# A nanobody interface with a GIY-YIG domain-containing protein

The starting design was a nanobody (VHH) of 124 residues, modelled against a GIY-YIG domain-containing protein from Flavobacteriales. All structures and effects on binding described here were computed rather than measured.

Target sequence: MKPGFVYIMTNKNHTTLYTGVTSNLPKRVQQHKETYYEQSFTSRYKLYILVYWESFQEIGDAIFREKQIKAGSRQKKLDLINSINPEWRDLTGDIENIMDPF

Starting nanobody: QVQLQESGGGLVQAGGSLRLSCTTSGFTFNLFAMSWFRQAPGEEREFVGAISWNGDSTDYADSVKGRFTISRDNAKNTFYLQMNSLKTEDTAVYYCAKLAGGINARSESFVDYWGQGTQVTVSS

Here is the predicted structure of the unmutated complex.
Amino acid sequence: MKPGFVYIMTNKNHTTLYTGVTSNLPKRVQQHKETYYEQSFTSRYKLYILVYWESFQEIGDAIFREKQIKAGSRQKKLDLINSINPEWRDLTGDIENIMDPF
Amino acid sequence: QVQLQESGGGLVQAGGSLRLSCTTSGFTFNLFAMSWFRQAPGEEREFVGAISWNGDSTDYADSVKGRFTISRDNAKNTFYLQMNSLKTEDTAVYYCAKLAGGINARSESFVDYWGQGTQVTVSS
Repeated sequence: MKPGFVYIMTNKNHTTLYTGVTSNLPKRVQQHKETYYEQSFTSRYKLYILVYWESFQEIGDAIFREKQIKAGSRQKKLDLINSINPEWRDLTGDIENIMDPF
Repeated sequence: QVQLQESGGGLVQAGGSLRLSCTTSGFTFNLFAMSWFRQAPGEEREFVGAISWNGDSTDYADSVKGRFTISRDNAKNTFYLQMNSLKTEDTAVYYCAKLAGGINARSESFVDYWGQGTQVTVSS
């Protein structure tokens, strides 16, 4: 079984939301932060703050969930974020070891 | 097959204590937050508390703060509710719940699997 994660990234001003799916959440979030890479001219690469995530036992379920969230309104995304992260903290530190075995 | 099995319920006098356990199998326990809910007869099921995937964050309903403590043992795939200073209004069926993600959440909309429940009865 390959786990999956759905996540939402935002910029400093919280004006743009990006929904994604990955099998390795810490790695993908780090890629967002690092790839403000040179091609990050402009706002699209300012999406480096992790504000929401969900874990799934199987990546296929995460892919389905990601499609649901992407199809929804901006307000639905805000509702998800506010339900678990009303302070809009950067959640990167909370997930650093999530791929590690216990 | 995801399984959540509650144990530890029973009859206790007001002011007493009980510890509930939820033994889990069929999923990778340490990827997910876990929650306790309860339901008294004739009432809607209500949030009791939740703990994040790694145990670093907990959240409690106002009615139980300071009296109930949630913990988890990821090595044993087990989730606990320590209930102290019990009151008669704590009488309910208590449900262990697996959340769909690793972050605490209060809403049932984040629950993807429920246990069968265990009865807690607090007598005066």

Residues are numbered sequentially along each chain, without an antibody scheme, and all mutations belong to the binder. CDR1 lay against the target's strands: Thr28 hydrogen-bonded to target Gln57, Leu31 met target Phe5 and made a backbone hydrogen bond to target Ser55, and Phe32 covered target Ser55 to Gln57. Binder Asn30 and framework Asn74 rested against target Phe102.

In CDR2, binder Trp53 met the target's own Trp53. From CDR3, Gly102 made a backbone hydrogen bond to target Ser55, Ile103 contacted target Trp53 and Ile84, and Phe110 lay on target Ser83.

## 1. p.Ile103Glu

The first step put a carboxylate in place of binder Ile103, which lay against target Trp53 and Ile84. The mutation was predicted to be severely damaging, and no reliable pose emerged. In this sequence context, exchanging a hydrophobic contact for a partly buried charge may have cost more than the surroundings could repay.

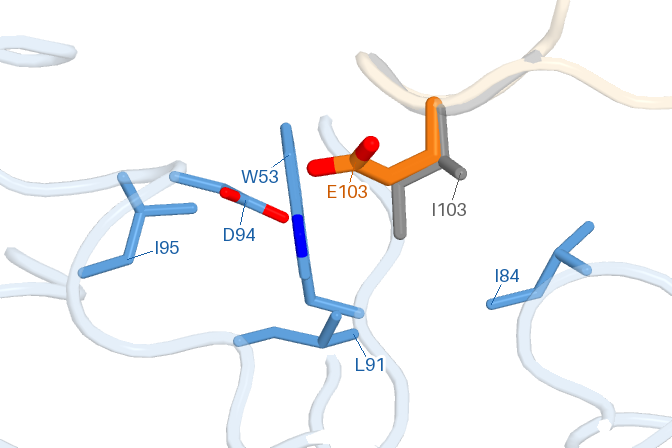
The p.Ile103Glu variant overlaid on the earlier pose, with the old side chain gray, the new one orange and target residues, including Trp53 and Ile84, blue. In every panel, a dashed line is a polar contact in that particular model; the description keeps to bonds found in a majority of the models.

## 2. p.Gly101Asp

Binder Gly101, which grazed target Glu54 and Ser55, became aspartate. The prediction was strongly damaging and left the binding mode uncertain. Repulsion from target Glu54 was a plausible cause, as was the loss of glycine's small size and backbone freedom.

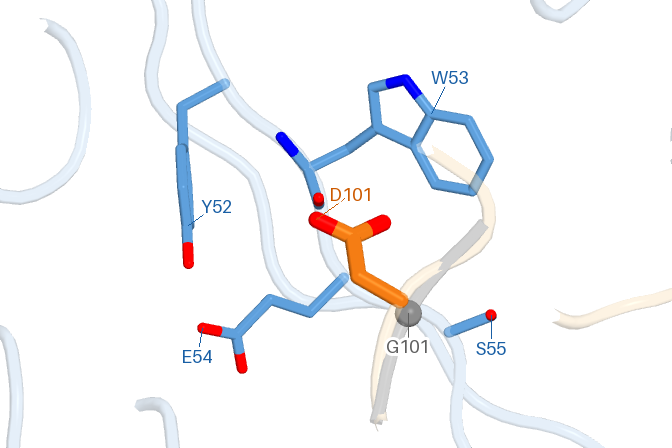
The p.Gly101Asp variant overlaid on the earlier pose, beside target Glu54 and Ser55.

## 3. p.Phe27Leu, p.Leu31Phe and p.Asn54Phe

This step altered binder Leu31, which engaged target Phe5 and Ser55, along with binder Phe27 and Asn54, which only brushed target Gln57 and Asp94, respectively. Together the mutations were predicted to be highly damaging. The nanobody could not be placed reliably. A ring at position 31 may have crowded the target's strands, but its effect was not isolated.

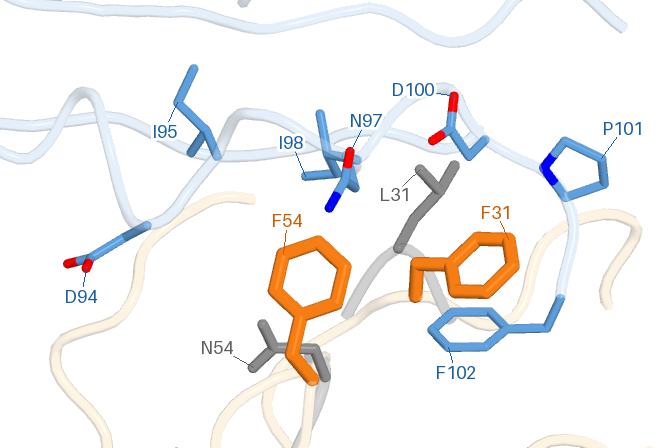
Mutations p.Leu31Phe and p.Asn54Phe overlaid on the earlier pose, with target Asp94, Ile98 and Phe102.

## 4. p.Phe27Asn, p.Trp53Asn and p.Gly101Asn

Asparagine replaced the binder's peripheral Phe27 and Gly101 and also its Trp53, which sat against target Trp53, Asn97 and Ile98 and hydrogen-bonded to the backbone of target Asp94. A severely damaging effect was predicted, with no dependable pose. Loss of the broad indole surface probably contributed, although the other mutations could also have mattered.

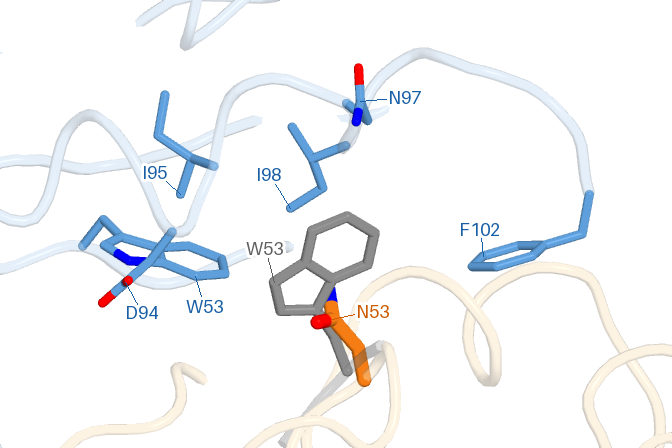
Mutation p.Trp53Asn overlaid on the earlier pose, with target Trp53, Asp94, Asn97 and Ile98.

## 5. p.Phe27Tyr, p.Gly101Asn and p.Phe110Ile

Of the binder residues changed here, Phe110 rested on target Ser83, whereas Phe27 just reached target Gln57 and Gly101 skimmed target Glu54 and Ser55. The combination was predicted to be damaging. Its contacts remained uncertain, and removing the ring at position 110 or adding a side chain at position 101 could each have been responsible.

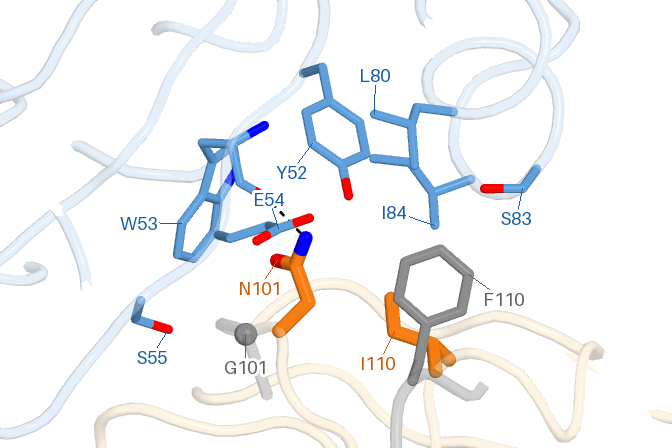
Mutations p.Gly101Asn and p.Phe110Ile, with target Glu54, Ser55, Ser83 and Ile84.

## 6. p.Trp53Phe

Binder Trp53, nestled against target Trp53, Asn97 and Ile98, was exchanged for a smaller aromatic residue. This was predicted to be damaging and gave no trustworthy pose. Phenylalanine covers less surface and cannot donate a hydrogen bond to the backbone of target Asp94, suggesting that aromatic character alone was insufficient.

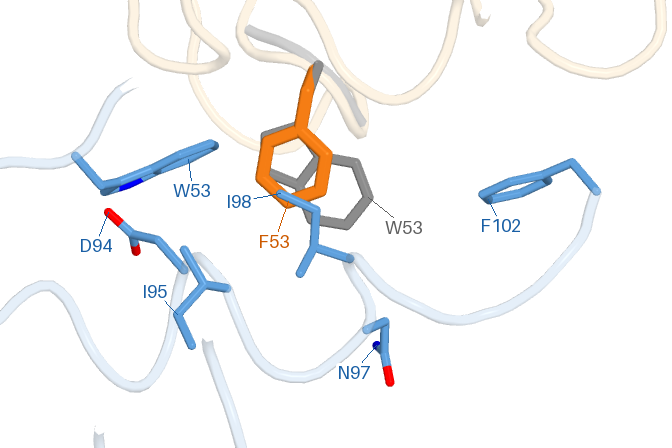
Mutation p.Trp53Phe, with target Trp53, Asp94, Asn97 and Ile98.

## 7. p.Phe27Tyr, p.Asn30Leu and p.Phe32Tyr

These mutations all fell in CDR1, where Phe27 brushed target Gln57, Asn30 met target Phe102 and Phe32 covered target Ser55 to Gln57. Their joint effect was predicted to be strongly damaging. No reliable complex was available to explain it, though an added hydroxyl at position 32 might have fitted poorly against the strand.

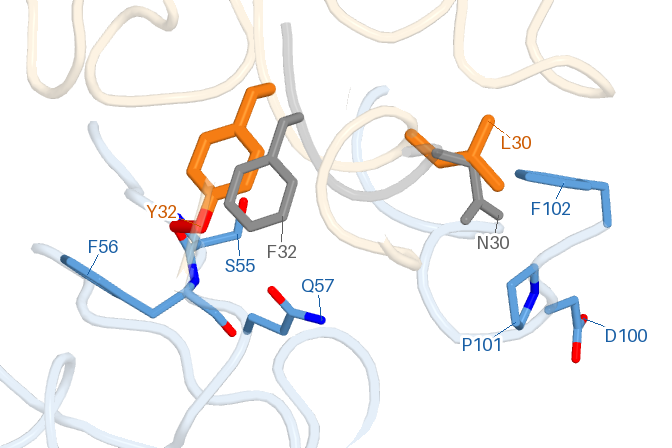
Mutations p.Phe32Tyr and p.Asn30Leu, with target Ser55, Phe56, Gln57 and Phe102.

## 8. p.Asn30Tyr

Still working from the starting design, this step replaced binder Asn30, which rested against target Phe102, with tyrosine. The mutation was predicted to be advantageous and was carried forward in the best design so far.

Binder Tyr30 made only light contact with target Ile98, Met99 and Phe102, while binder Phe32 lost its packing against target Gln57. An aromatic ring may have suited the target's largely hydrophobic C-terminal stretch, but such faint contacts did not fully explain the gain.

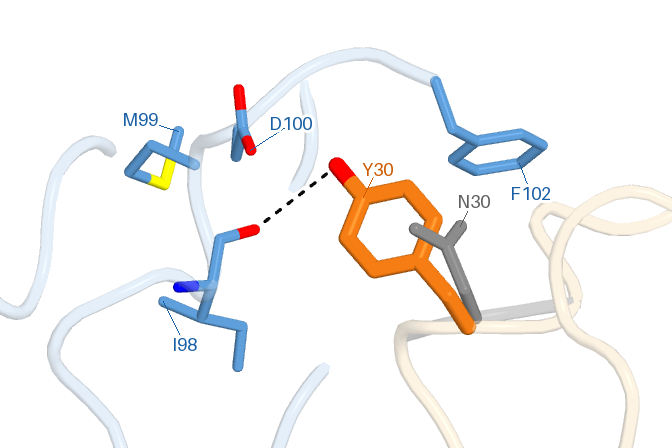
Mutation p.Asn30Tyr, with target Ile98, Met99, Asp100 and Phe102.

## 9. p.Phe110Leu

In the best design so far, binder Phe110 lay against both Ser83 and Ile84 of the target. Replacing it with leucine was predicted to be damaging. The new side chain kept only a glancing contact with target Ile84, so the reach and flat face of the ring probably mattered on this helix.

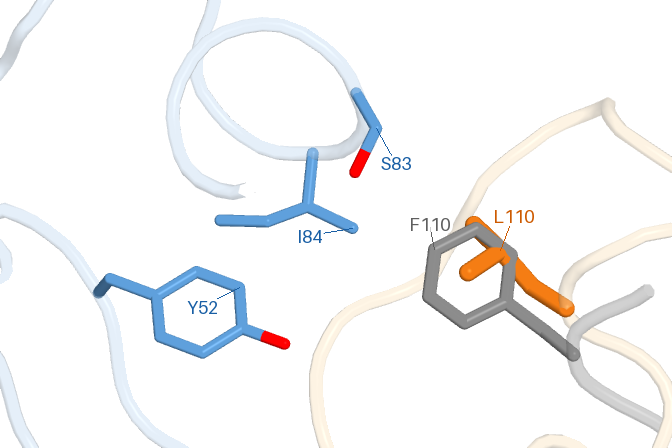
Mutation p.Phe110Leu, with target Tyr52, Ser83 and Ile84.

## 10. p.Phe27Tyr

A hydroxyl was added to binder Phe27, which was in marginal contact with target Gln57. The mutation was predicted to be tolerated, with essentially no change, and was not retained. Tyrosine kept the same faint contact, as befitted a peripheral position. By inference, the losses in steps 5 and 7 owed more to the accompanying mutations.

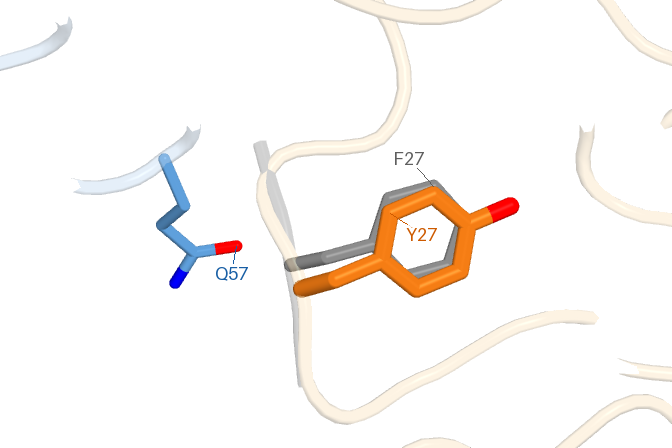
Mutation p.Phe27Tyr beside target Gln57.

## 11. p.Ala100Arg

Binder Ala100 in CDR3, which scarcely reached target Glu54 and Ser55, became arginine. An advantageous effect was predicted, and this variant, carrying Tyr30 and Arg100, became the best design so far.

The arginine formed a salt bridge with target Glu54, although it also approached the positive charge of target Arg65. Its long side chain could engage an acidic group that alanine had left unused, and that attraction apparently outweighed the neighbouring repulsion.

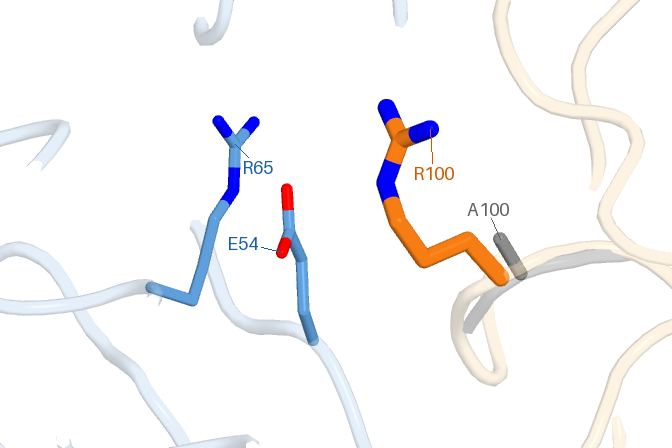
Mutation p.Ala100Arg, with target Glu54 and Arg65.

## 12. p.Trp53Met

Flexible methionine replaced binder Trp53, which still contacted target Trp53, Asn97, Ile98 and the Asp94 backbone. The mutation was predicted to be severely damaging.

Methionine stayed against target Trp53 and Ile98 but lost the Asn97 contact and the hydrogen bond. Elsewhere, a backbone hydrogen bond to target Ser55 passed from binder Gly102 to Arg100. Hydrophobic contact alone seemed unable to replace a rigid indole and its donor group.

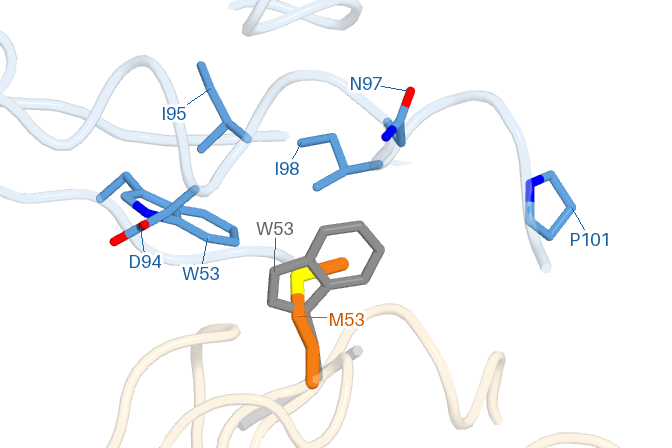
Mutation p.Trp53Met, with target Trp53, Asp94, Asn97 and Ile98.

## 13. p.Tyr30Asn, p.Leu31Phe and p.Phe110Ala

This step reverted binder Tyr30, by then resting on target Pro101. It also enlarged binder Leu31, which engaged target Phe5, Ile98 and Ser55, and shortened binder Phe110, which covered target Ser83 and Ile84. The predicted effect was highly damaging, and the pose was unresolved. Steps 8 and 9 suggested that losing either ring was costly, while the share due to position 31 remained unknown.

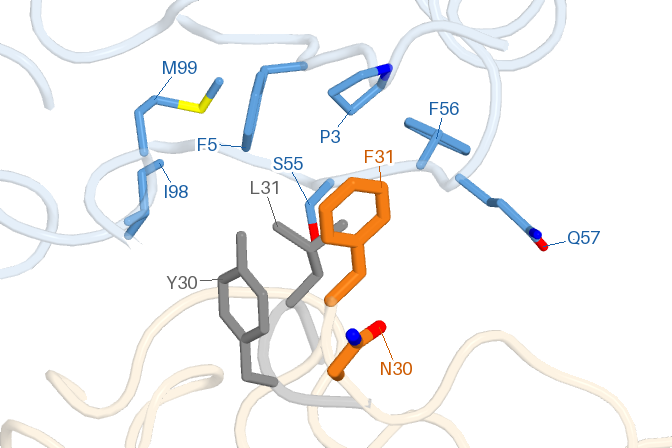
Mutations p.Leu31Phe and p.Tyr30Asn, with target Phe5, Ser55, Ile98 and Met99.

## 14. p.Trp53Leu, p.Arg100Glu and p.Gly102Tyr

Here the binder's Trp53, set against target Trp53, Asn97 and Ile98, was mutated along with its Arg100, paired with target Glu54, and its Gly102, hydrogen-bonded to target Ser55. The set was predicted to be severely damaging and yielded no credible pose. Lost indole contacts, repulsion from target Glu54 and crowding at the strand were all plausible causes that could not be separated.

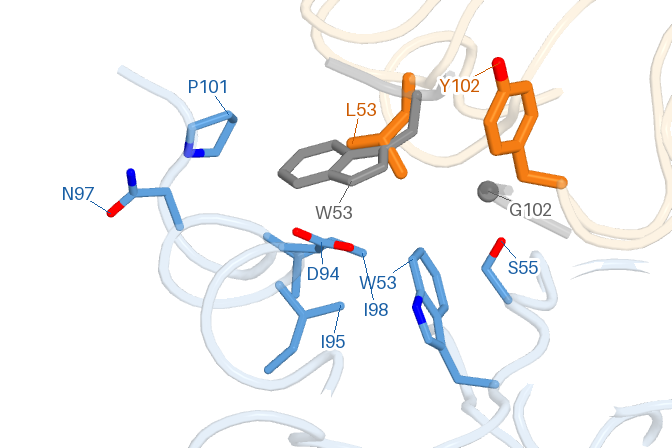
Mutations p.Trp53Leu and p.Gly102Tyr overlaid on the earlier pose, with target Trp53, Ser55, Asp94 and Ile98.

## 15. p.Phe32Gln

Glutamine took the place of binder Phe32, which lay across target Ser55 and Phe56. The exchange was predicted to be strongly damaging. Glutamine hydrogen-bonded to target Ser55, but the ring's packing disappeared, and binder Thr28 lost a hydrogen bond to target Gln57. The phenylalanine had probably both covered the strand and helped position CDR1.

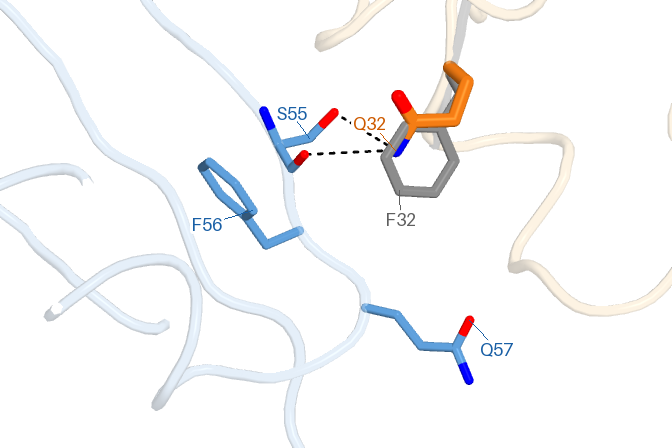
Mutation p.Phe32Gln, with target Ser55, Phe56 and Gln57.

## 16. p.Ser57Arg, p.Ile103Glu and p.Asn104Val

Before this step, binder Ser57 had no persistent target contact, binder Ile103 lay against target Trp53 and Ile84, and binder Asn104 grazed target Ile84. Together the mutations were predicted to be advantageous, and all were kept.

Binder Glu103 hydrogen-bonded to target Trp53 while fitting against target Trp53, Ile84 and Asp94. Binder Val104 lightly touched target Ser83 and Ile84, and binder Phe110 gained contact with target Tyr52. These gains apparently outweighed the like charges brought together, with binder Glu103 near target Asp94 and binder Arg57 near target Arg89.

Glutamate can pack through its methylene groups while accepting a hydrogen bond at its tip. Yet p.Ile103Glu alone had been predicted to be severely damaging in step 1. Its effect therefore seemed to depend on the accompanying or previously retained mutations, and no single change could be credited.

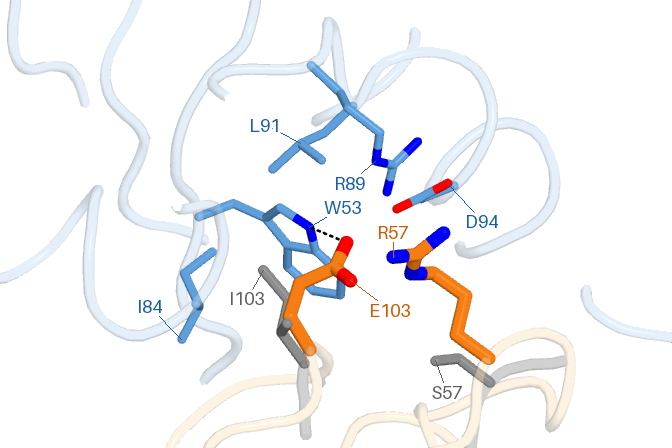
Mutations p.Ile103Glu and p.Ser57Arg, with target Trp53, Ile84, Arg89 and Asp94.

## The final design and the target's preferences

Step 16 gave the best design overall, predicted to be far better than the start. It carried p.Asn30Tyr, p.Ser57Arg, p.Ala100Arg, p.Ile103Glu and p.Asn104Val, and its interface was modelled with confidence.

Final nanobody: QVQLQESGGGLVQAGGSLRLSCTTSGFTFYLFAMSWFRQAPGEEREFVGAISWNGDRTDYADSVKGRFTISRDNAKNTFYLQMNSLKTEDTAVYYCAKLRGGEVARSESFVDYWGQGTQVTVSS

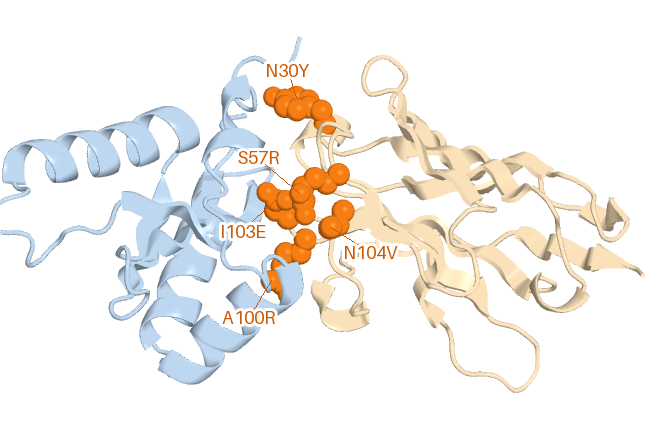
The final complex, with the target pale blue, the binder pale orange and side chains that differ from the start as orange spheres.

The predictions favored an interface built on aromatic binder residues: tryptophan at 53 against target Trp53 and the Asp94 to Ile98 segment, phenylalanine at 32 over target Ser55 and Phe56, and phenylalanine at 110 on target Ser83 and Ile84. They also favored tyrosine at 30 beside the target's C-terminal stretch and arginine at 100 opposite target Glu54. Binder Thr28 and Leu31 supplied hydrogen bonds in both the starting and final designs, although neither was mutated alone. Binder Arg57, Glu103 and Val104 were favored only as a group, with Tyr30 and Arg100 already present.

The predictions argued against smaller side chains at binder positions 53 and 110, glutamine at 32 and aspartate at 101 beside target Glu54. Overall, they favored adding polar contacts around the aromatic residues while keeping those rings in place.